Side-chain swaps in a minibinder against a bacterial mannosyl-glycoprotein endo-beta-N-acetylglucosamidase-like domain

The starting design is a 64-residue minibinder whose three helices all rest against the target, a bacterial mannosyl-glycoprotein endo-beta-N-acetylglucosamidase-like domain-containing protein. The structures here are models, so every binding effect drawn from them should be read as a prediction and not a measurement.

Target sequence: MALGVTSEEQLEAFLLQNNHHIGLSTARHLARLYIEESAIEGVNPDVAFTQMCLETGFLRFGGDVDSQQHNYCGLGVTGKGEKGLSFIDSRTGVRAHIQHLKAYASTEKLNTDLVDERFRFVERGSAEEIVDLTGKWATDTQYDKKIRSLLHRLGQI

Starting design: MSAYEKYLLHLGKEAEELDDEILQAVYENAKKVAARFPEDSPQGKALKRHVEKIEKELEKRASQ

Co-folded model of the target and the binder:
Amino acid sequence: MALGVTSEEQLEAFLLQNNHHIGLSTARHLARLYIEESAIEGVNPDVAFTQMCLETGFLRFGGDVDSQQHNYCGLGVTGKGEKGLSFIDSRTGVRAHIQHLKAYASTEKLNTDLVDERFRFVERGSAEEIVDLTGKWATDTQYDKKIRSLLHRLGQI
Amino acid sequence: MSAYEKYLLHLGKEAEELDDEILQAVYENAKKVAARFPEDSPQGKALKRHVEKIEKELEKRASQ
């Protein structure tokens, strides 16, 4: 995976348009983190950001994961009411998400210290394309189509 | 097919597969992000490698 074309401002705007309860500083900070952490690892930030939007309901949370956990991609969630993993801050949570995506997308070494406790369970390079995430990242049979739909909506910003 | 729609097929996976417009946008974003990190940091070194890969593809295209 490689660098994306979406600016921090576009990501920020996308998030705010889909959840007006988010503070501007929160949206700006998270957009910046996704751009930076994705770029460091060579992961597509547009894919990672839209995946976060899908997994958290545009930061509404409201499922098993609490917003205070900084768990933006459902790491460690089993669907049996368990809360999943918790991270000390937003950057660490974003870093874990990016590391987990990189684990699926390639066999390349991480450029940051490992913070994704579930990294070792991923068959490295088993999901190089968005279509491959369905059935591997998530059991939702429409997972890849939902991500592509969000990517198209992002492109309208 | 728009340039953005072509981008979605490849998602910036291989610099060689991007048309000129998208590759240039990816390059500018990469440079902007790299400037935020000290050049001798692990993050800065990784970003420099990414920028250099893009530069090589741009140079190749300029020589054709």

The binder's first helix lays Tyr4, Tyr7 and Leu8 across target Val5, Asn44, Asp46 and Leu151. In the following loop, Leu11 packs against target Val47 and Ile130, and Lys13 pairs with target Glu129. The second helix runs along the target's N-terminal loop and ends with Arg36 salt-bridged to target Glu8 and Glu36. The third helix covers target Ala39 and Ile40 with Leu47 and His50. Each mutant is built on, and compared with, the best design so far, called the working design.

K13I is predicted to improve binding. Binder Lys13 gives up its salt bridge with target Glu129, while the isoleucine packs against target Asn44 and makes a backbone-to-backbone hydrogen bond with target Gly42. The pose shifts, bringing binder Tyr7 onto Asn44 and drawing binder Tyr4 away from target Leu151 and Gly155. A close fit to this target loop is probably worth more than the ion pair, which must compete with water. The mutant becomes the working design.

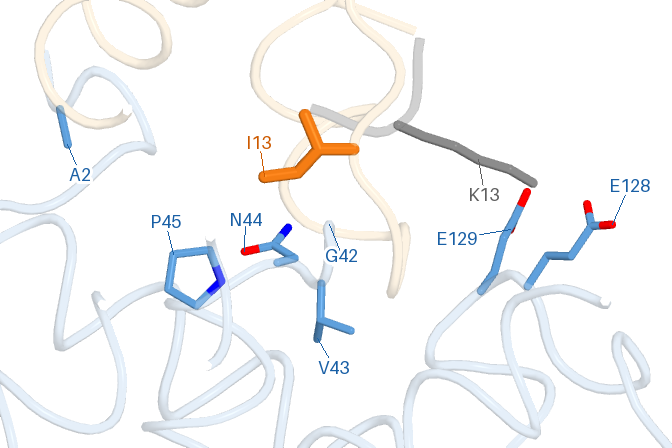
K13I near target Gly42, Val43, Asn44 and Glu129, with the old side chain in gray, the new one in orange and target residues in blue. The close-ups each come from a single predicted structure, whose polar contacts are dashed; a bond that most other predictions lack is treated as absent in the text.

L9G scores below the working design. Binder position 9, in the first helix, bonds backbone to backbone with target Ile130 whether it is leucine or glycine. Binder Tyr4 regains its contacts with target Leu151 and Gly155, while Tyr7 loses those with target Gly4. Glycine's flexibility may be a cost in this setting, but the contacts offer no clear cause.

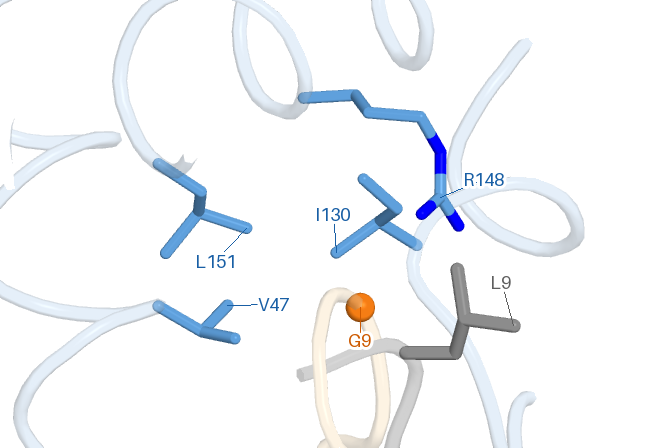
L9G with target Val47, Ile130, Arg148 and Leu151.

H10E is disfavored by the calculation. In the binder loop, His10 packs against target Glu129 and hydrogen bonds to it. Glutamate keeps the backbone bond to target Asn44 but loses both contacts with Glu129, leaving two negative charges close together. Repulsion in place of a hydrogen bond is the likely explanation.

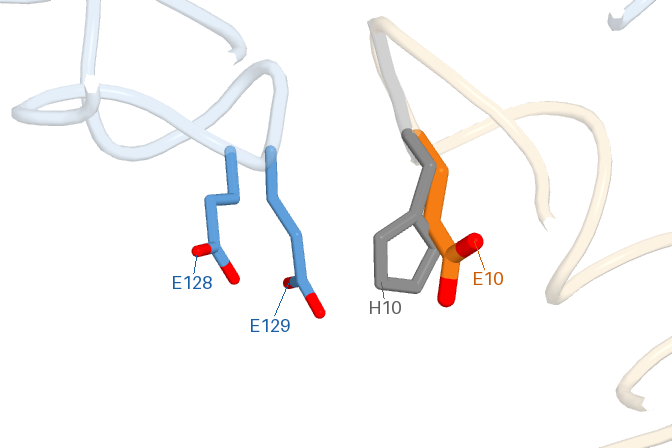
H10E beside target Glu128 and Glu129.

Y7D is predicted to impair binding. Binder Tyr7 lies against target Gly4, Val5 and Asn44 and hydrogen bonds to Gly4 and Asn44, whereas aspartate holds no lasting contact. Binder Tyr4 takes up packing on target Asp46 and Leu151, and Leu8 slips off Leu151. A short, charged side chain seems unable to span two target loops as the aromatic ring does.

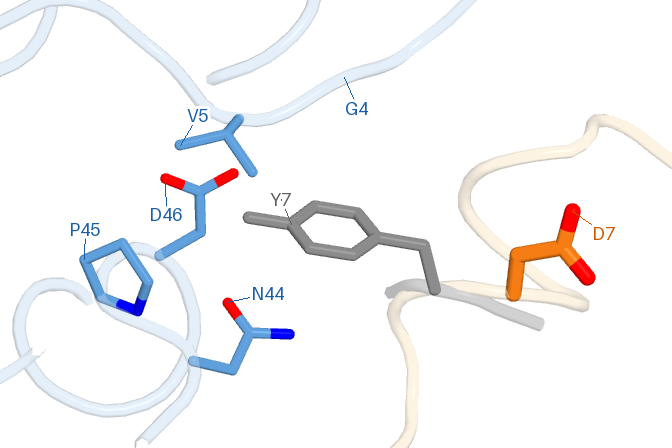
Y7D with target Gly4, Val5, Asn44 and Asp46.

E21L scores about level with the working design. Neither glutamate nor leucine at this position in the binder's second helix engages the target steadily, so the extra hydrophobic surface apparently has nothing to cover. Glu21 stays.

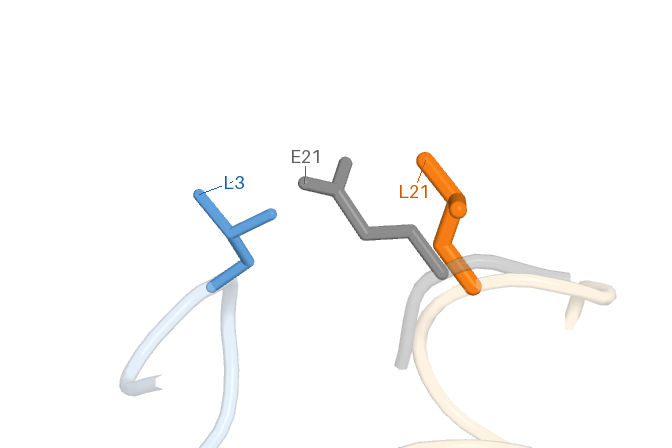
E21L with target Leu3.

L11P+N29Q+S63K is favored by the calculation. Binder Pro11 retains the leucine's backbone bond with target Asn44 and its packing on target Leu101, Ala105, Glu128 and Glu129. It gives up the backbone bond with Glu128 and the reach to target Ile130 and Leu133, but its ring may stiffen the loop in a useful shape. In the second helix, Asn29 has no steady contact in the current pose, while the longer Gln29 packs on target Val5 and Ile35 and hydrogen bonds to the backbone of target Thr6. Binder position 63 stays clear of the target. The gain cannot be assigned to any one swap, and all three enter the working design.

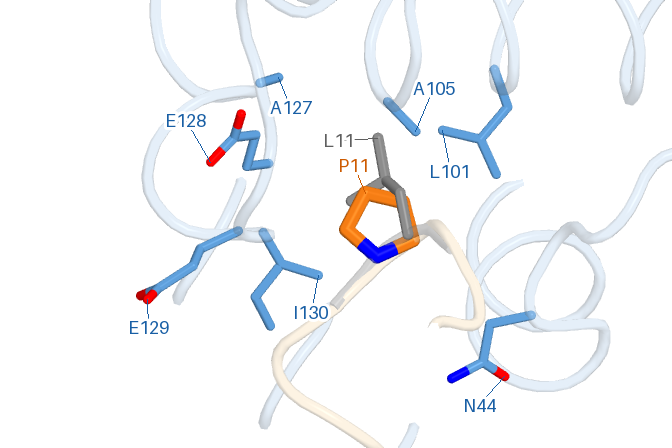
L11P among target Asn44, Leu101, Ala105, Glu128, Glu129 and Ile130.

L9G, now made alongside Pro11, scores below the working design. The backbone bond to target Ile130 again survives, and this time binder Leu8 loses its packing on target Asp46. Glycine may loosen the end of the helix, though the evidence for that is thin.

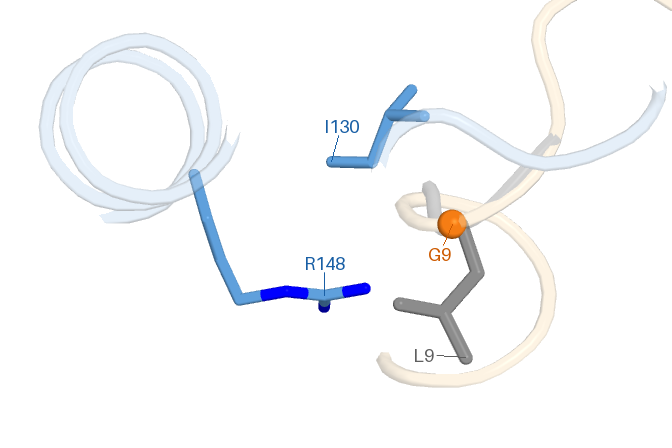
L9G with target Ile130 and Arg148.

I13F is predicted to impair binding severely. Binder Ile13 packs against target Val43 and Asn44 and holds the backbone bond with Gly42. Phenylalanine keeps none of this, and binder Leu8 also leaves target Asp46. Both side chains are hydrophobic, so shape is the likely issue, with the broad ring unable to settle where the branched isoleucine fits.

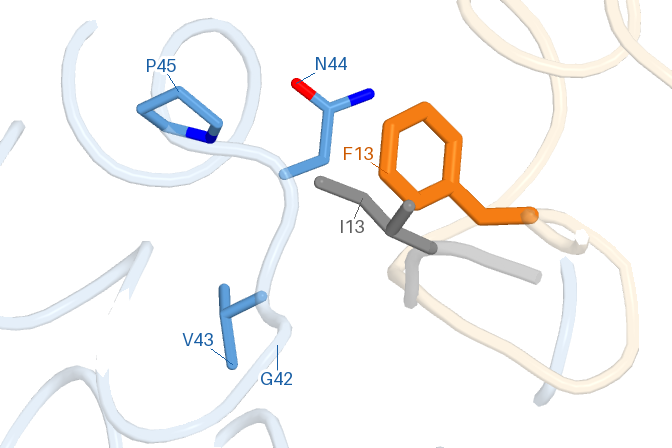
I13F beside target Gly42, Val43, Asn44 and Pro45.

P11F is disfavored by the calculation. The pose shifts, and binder Phe11 abandons the proline's site around target Leu101, Ala105, Glu128 and Glu129 to pack on target Ala39, Gly42 and Val43. The backbone bond with target Asn44 passes to binder Leu8, and binder Tyr7 loses its hold on that residue. The larger side chain appears to push the loop out of register, and the new contacts do not make up for it.

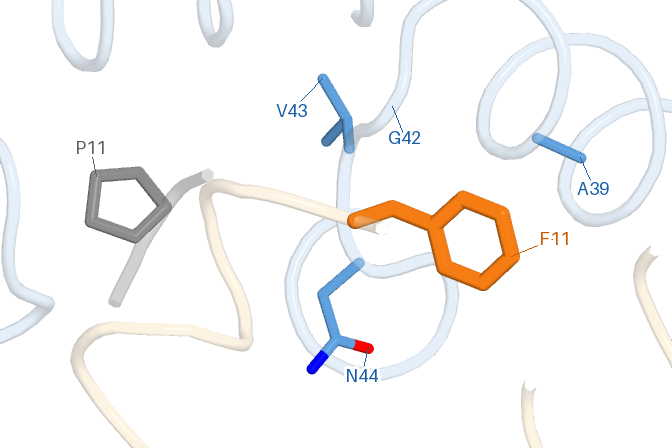
P11F with target Ala39, Gly42, Val43 and Asn44, the old binder laid onto the new pose.

H50N scores below the working design. In the binder's third helix, His50 now only grazes target Ala39, whereas asparagine hydrogen bonds to its backbone. The pose shifts, however, and binder Leu8, Leu9 and His10 lose contacts with target Asp46, Ile130 and Asn44, respectively. Here the local gain seems to be outweighed by losses across the interface.

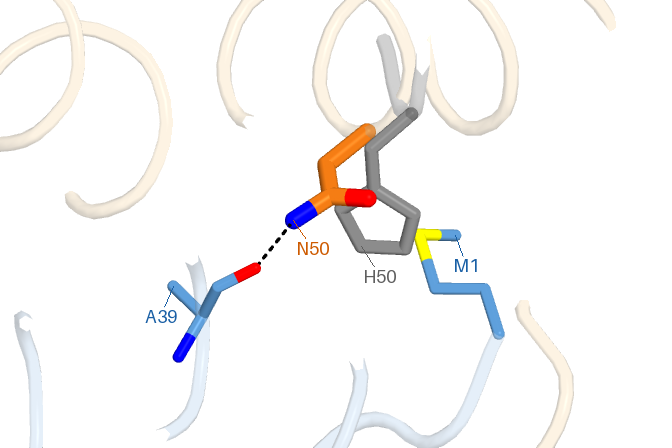
H50N with target Met1 and Ala39.

R36Q is strongly disfavored by the calculation. Binder Arg36 forms salt bridges with target Glu8 and Glu36, despite the nearby positive charge of target Arg32. With neutral glutamine, the model can no longer place the binder with confidence. The new contacts therefore cannot be read, but the result suggests that the arginine's hold on these acids anchors the complex.

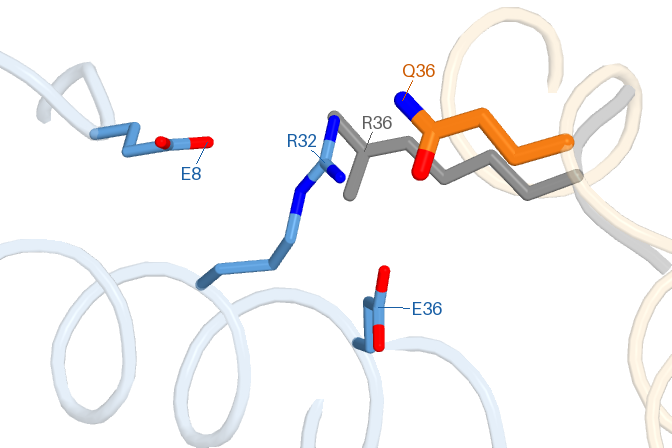
R36Q with target Glu8, Arg32 and Glu36.

I13R+F37L+R49G scores far below the working design. In a shifted pose, binder Arg13 finds a salt bridge with target Glu108 but leaves the Gly42 to Asn44 stretch. Binder Leu37 only brushes target Ile40, where Phe37 packs on target Glu36, and Gly49 cannot make the hydrogen bond that binder Arg49 gives target Asn111. Binder Tyr7, Leu8 and Pro11 lose contacts too. The blame cannot be divided, although the result agrees with the earlier preference for isoleucine over a long cation at position 13.

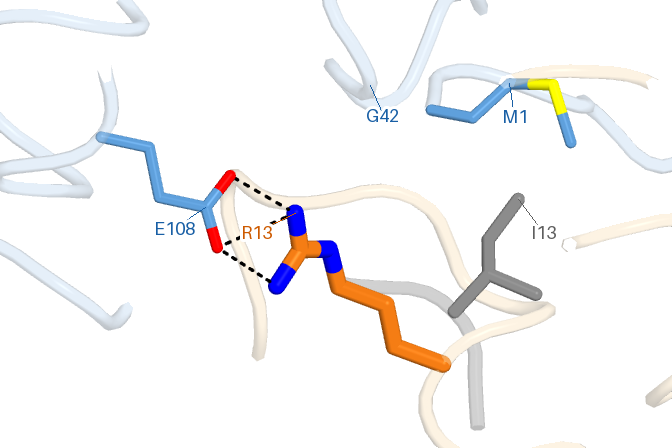
I13R with target Met1, Gly42 and Glu108, the old binder laid onto the new pose.

P42T+H50N+V51I is predicted to impair binding greatly. Binder Asn50 hydrogen bonds to the backbone of target Ala39 and Ile40, Thr42 comes just within reach of target Asn111, and position 51 has no steady contact before or after. The pose shifts so that binder Tyr4 engages target Asn44 and Asp46, while Tyr7 and Leu8 lose contacts there. These third-helix swaps may act by unseating the first helix, but their separate shares are unclear.

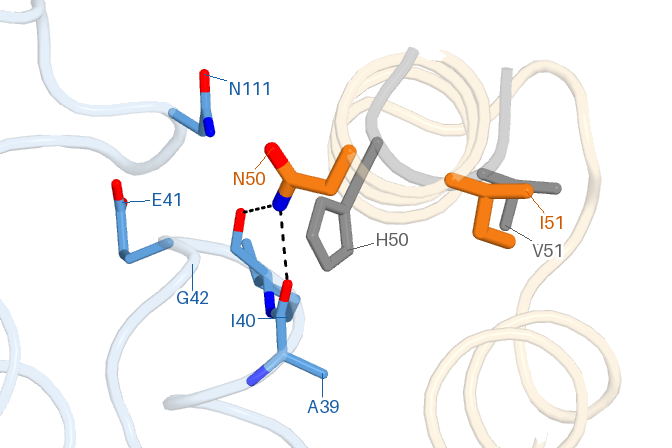
H50N and V51I with target Ala39, Ile40, Glu41, Gly42 and Asn111.

L9G+E21K+H50N is predicted to improve binding. Binder Gly9 keeps the backbone bond with target Ile130, Lys21 makes no steady contact, and Asn50 bonds to the backbone of target Ala39 and Ile40, this time without a shift in pose. Binder Leu8 leaves target Asp46, but Glu5 gains a salt bridge with target Arg148 and a hydrogen bond to target His152.

L9G and H50N each score lower when made alone, so their effects appear to depend on context. The new Glu5 contacts may contribute, and Lys21 could suit the target's acidic surface from a distance, but E21K is never tested by itself. All three swaps join the working design.

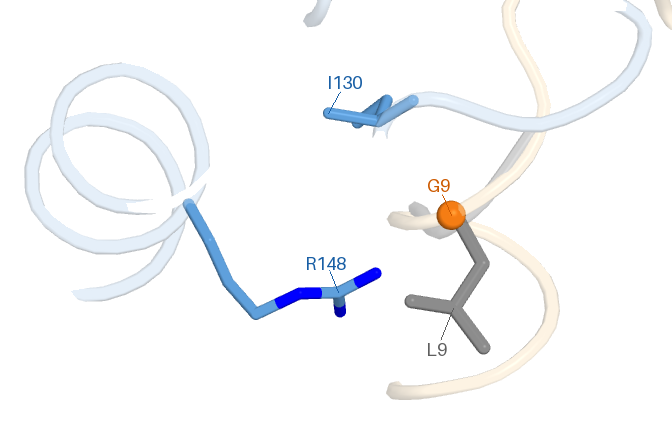
L9G with target Ile130 and Arg148.

Y4A+E5D+A25L scores below the working design. Binder Ala4 loses the tyrosine's packing on target Leu3. Asp5, a methylene shorter than glutamate, loses the salt bridge with target Arg148 and only skims His152 and Gln156. Binder Leu25 makes no steady contact where alanine lightly meets target Gly4 and Val5. The pose shifts and binder Tyr7 releases target Asn44. Trimming the first helix's side chains is a plausible cause, though no swap is isolated.

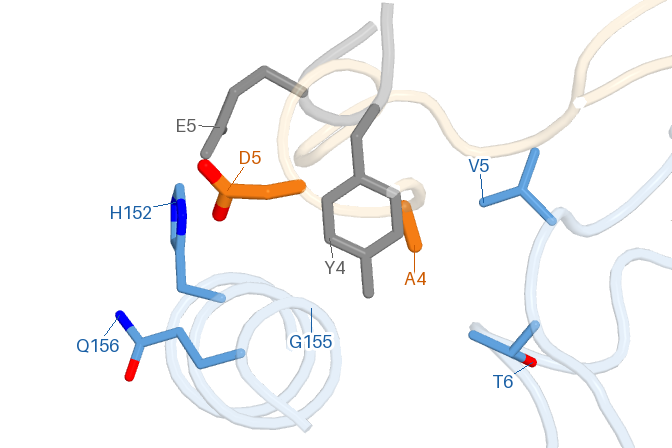
Y4A and E5D with target Val5, Thr6, His152, Gly155 and Gln156, the old binder laid onto the new pose.

P42T is disfavored by the calculation. Binder Pro42, early in the third helix, has no steady target contact, while threonine packs on target Asn111. With this comes a changed pose, in which binder Lys6 meets target Glu129 and Ile130, Glu5 loses target Arg148 and His152, and Tyr7 loses its backbone bond to target Asn44. Proline may help indirectly by fixing the start of its helix.

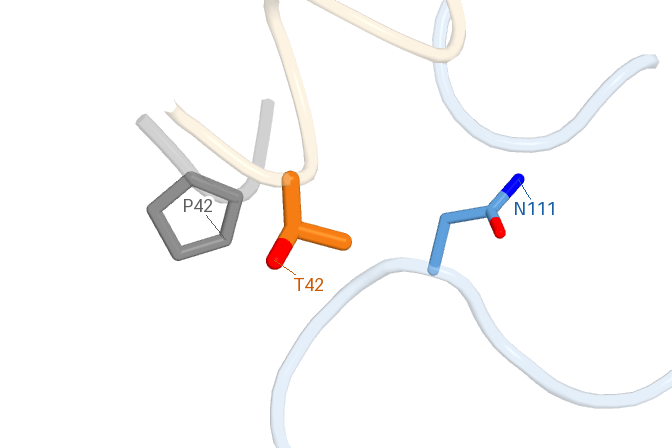
P42T beside target Asn111.

Y4F+P11K+I13V is predicted to impair binding. Binder Lys11 forms a salt bridge with target Glu128 but gives up the proline's backbone bond with Asn44 and most of its packing. Binder Val13 leaves the Gly42 to Asn44 stretch and only grazes the target's N-terminus. In the shifted pose, binder Phe4 moves to target Val5 and Asn44, Tyr7 loses its side-chain contacts with Asn44, and Glu5 loses its salt bridge. The swaps cannot be separated, but again a new ion pair seems a poor trade for the loop's fit.

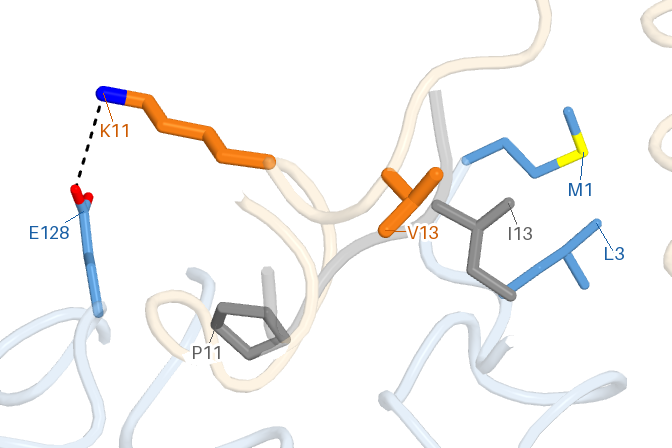
P11K and I13V with target Met1, Leu3 and Glu128, the old binder laid onto the new pose.

E14H scores above the working design. Binder Glu14 sits close to the like charge of target Glu108, whereas histidine is largely neutral and makes only light contact with target Ala105. Binder Glu5 adds a backbone hydrogen bond to target Arg148, and binder Lys53 loses a salt bridge with Glu108. Since the histidine itself touches so little, relief of repulsion is the likeliest reason. The working design takes up this swap.

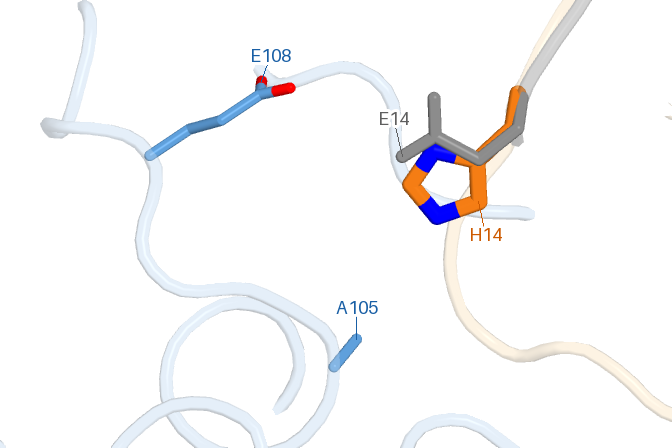
E14H with target Ala105 and Glu108.

Y4A+E5D+L47F is strongly disfavored by the calculation. Binder Ala4 still packs on target Leu3, but Asp5 retains only a faint contact with target Arg148 and none with His152. Binder Phe47 keeps the leucine's packing on target Ala39 and Ile40 and extends to target Glu36, while binder Val33 and Arg36 lose packing on Ala39 and Glu36, respectively. The ring may crowd the second helix just as the shorter acid loosens the first, though neither effect is tested alone.

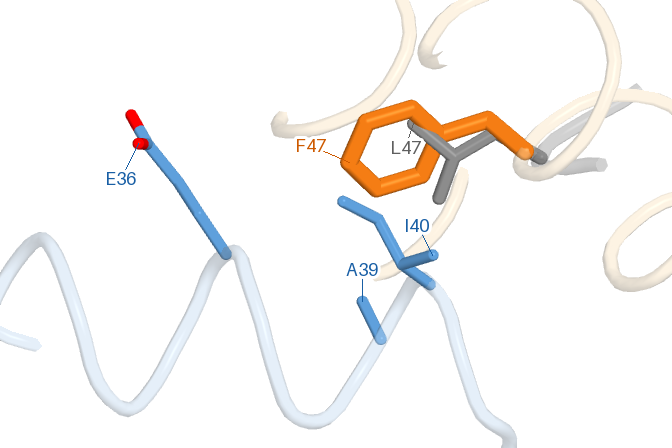
L47F with target Glu36, Ala39 and Ile40.

The best design overall is the E14H mutant, which differs from the start by L9G+L11P+K13I+E14H+E21K+N29Q+H50N+S63K. It scores far above the starting design, and its interface is predicted with confidence.

Final design: MSAYEKYLGHPGIHAEELDDKILQAVYEQAKKVAARFPEDSPQGKALKRNVEKIEKELEKRAKQ

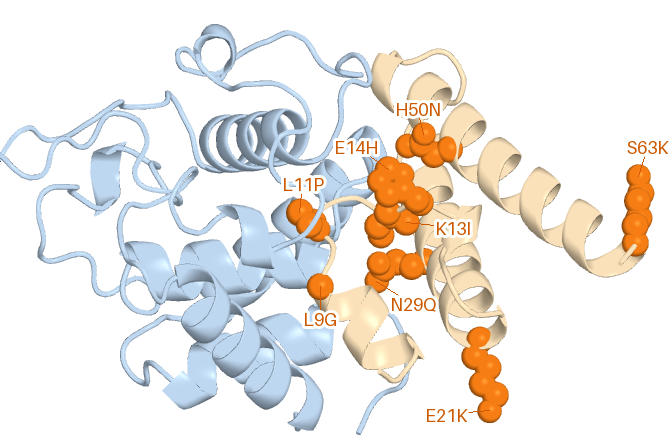
The whole final complex, with the target in pale blue, the binder in pale orange and the side chains that differ from the start as orange spheres.

The predictions favor a binder that fits closely around the target's Gly42 to Asn44 loop. That means tyrosine at binder position 7, a hydrogen-bonding histidine at 10, a compact nonpolar residue such as proline at 11, and isoleucine at 13. They also strongly favor arginine at 36, facing target Glu8 and Glu36. The best model adds a full-length glutamate at 5 for target Arg148 and His152, glutamine at 29 for target Val5, Thr6 and Ile35, and Val33, Leu47 and Asn50 around target Ala39 and Ile40, though these choices are less directly supported. Gly9 and Asn50 are favored only together and with Lys21.

The calculation argues against acids at binder positions 10 and 14, near target Glu129 and Glu108, and against aspartate at 7, phenylalanine at 11 or 13, and threonine in place of Pro42. A new salt bridge or packing contact tends not to pay when it comes at the expense of the binder's hold on target Asn44.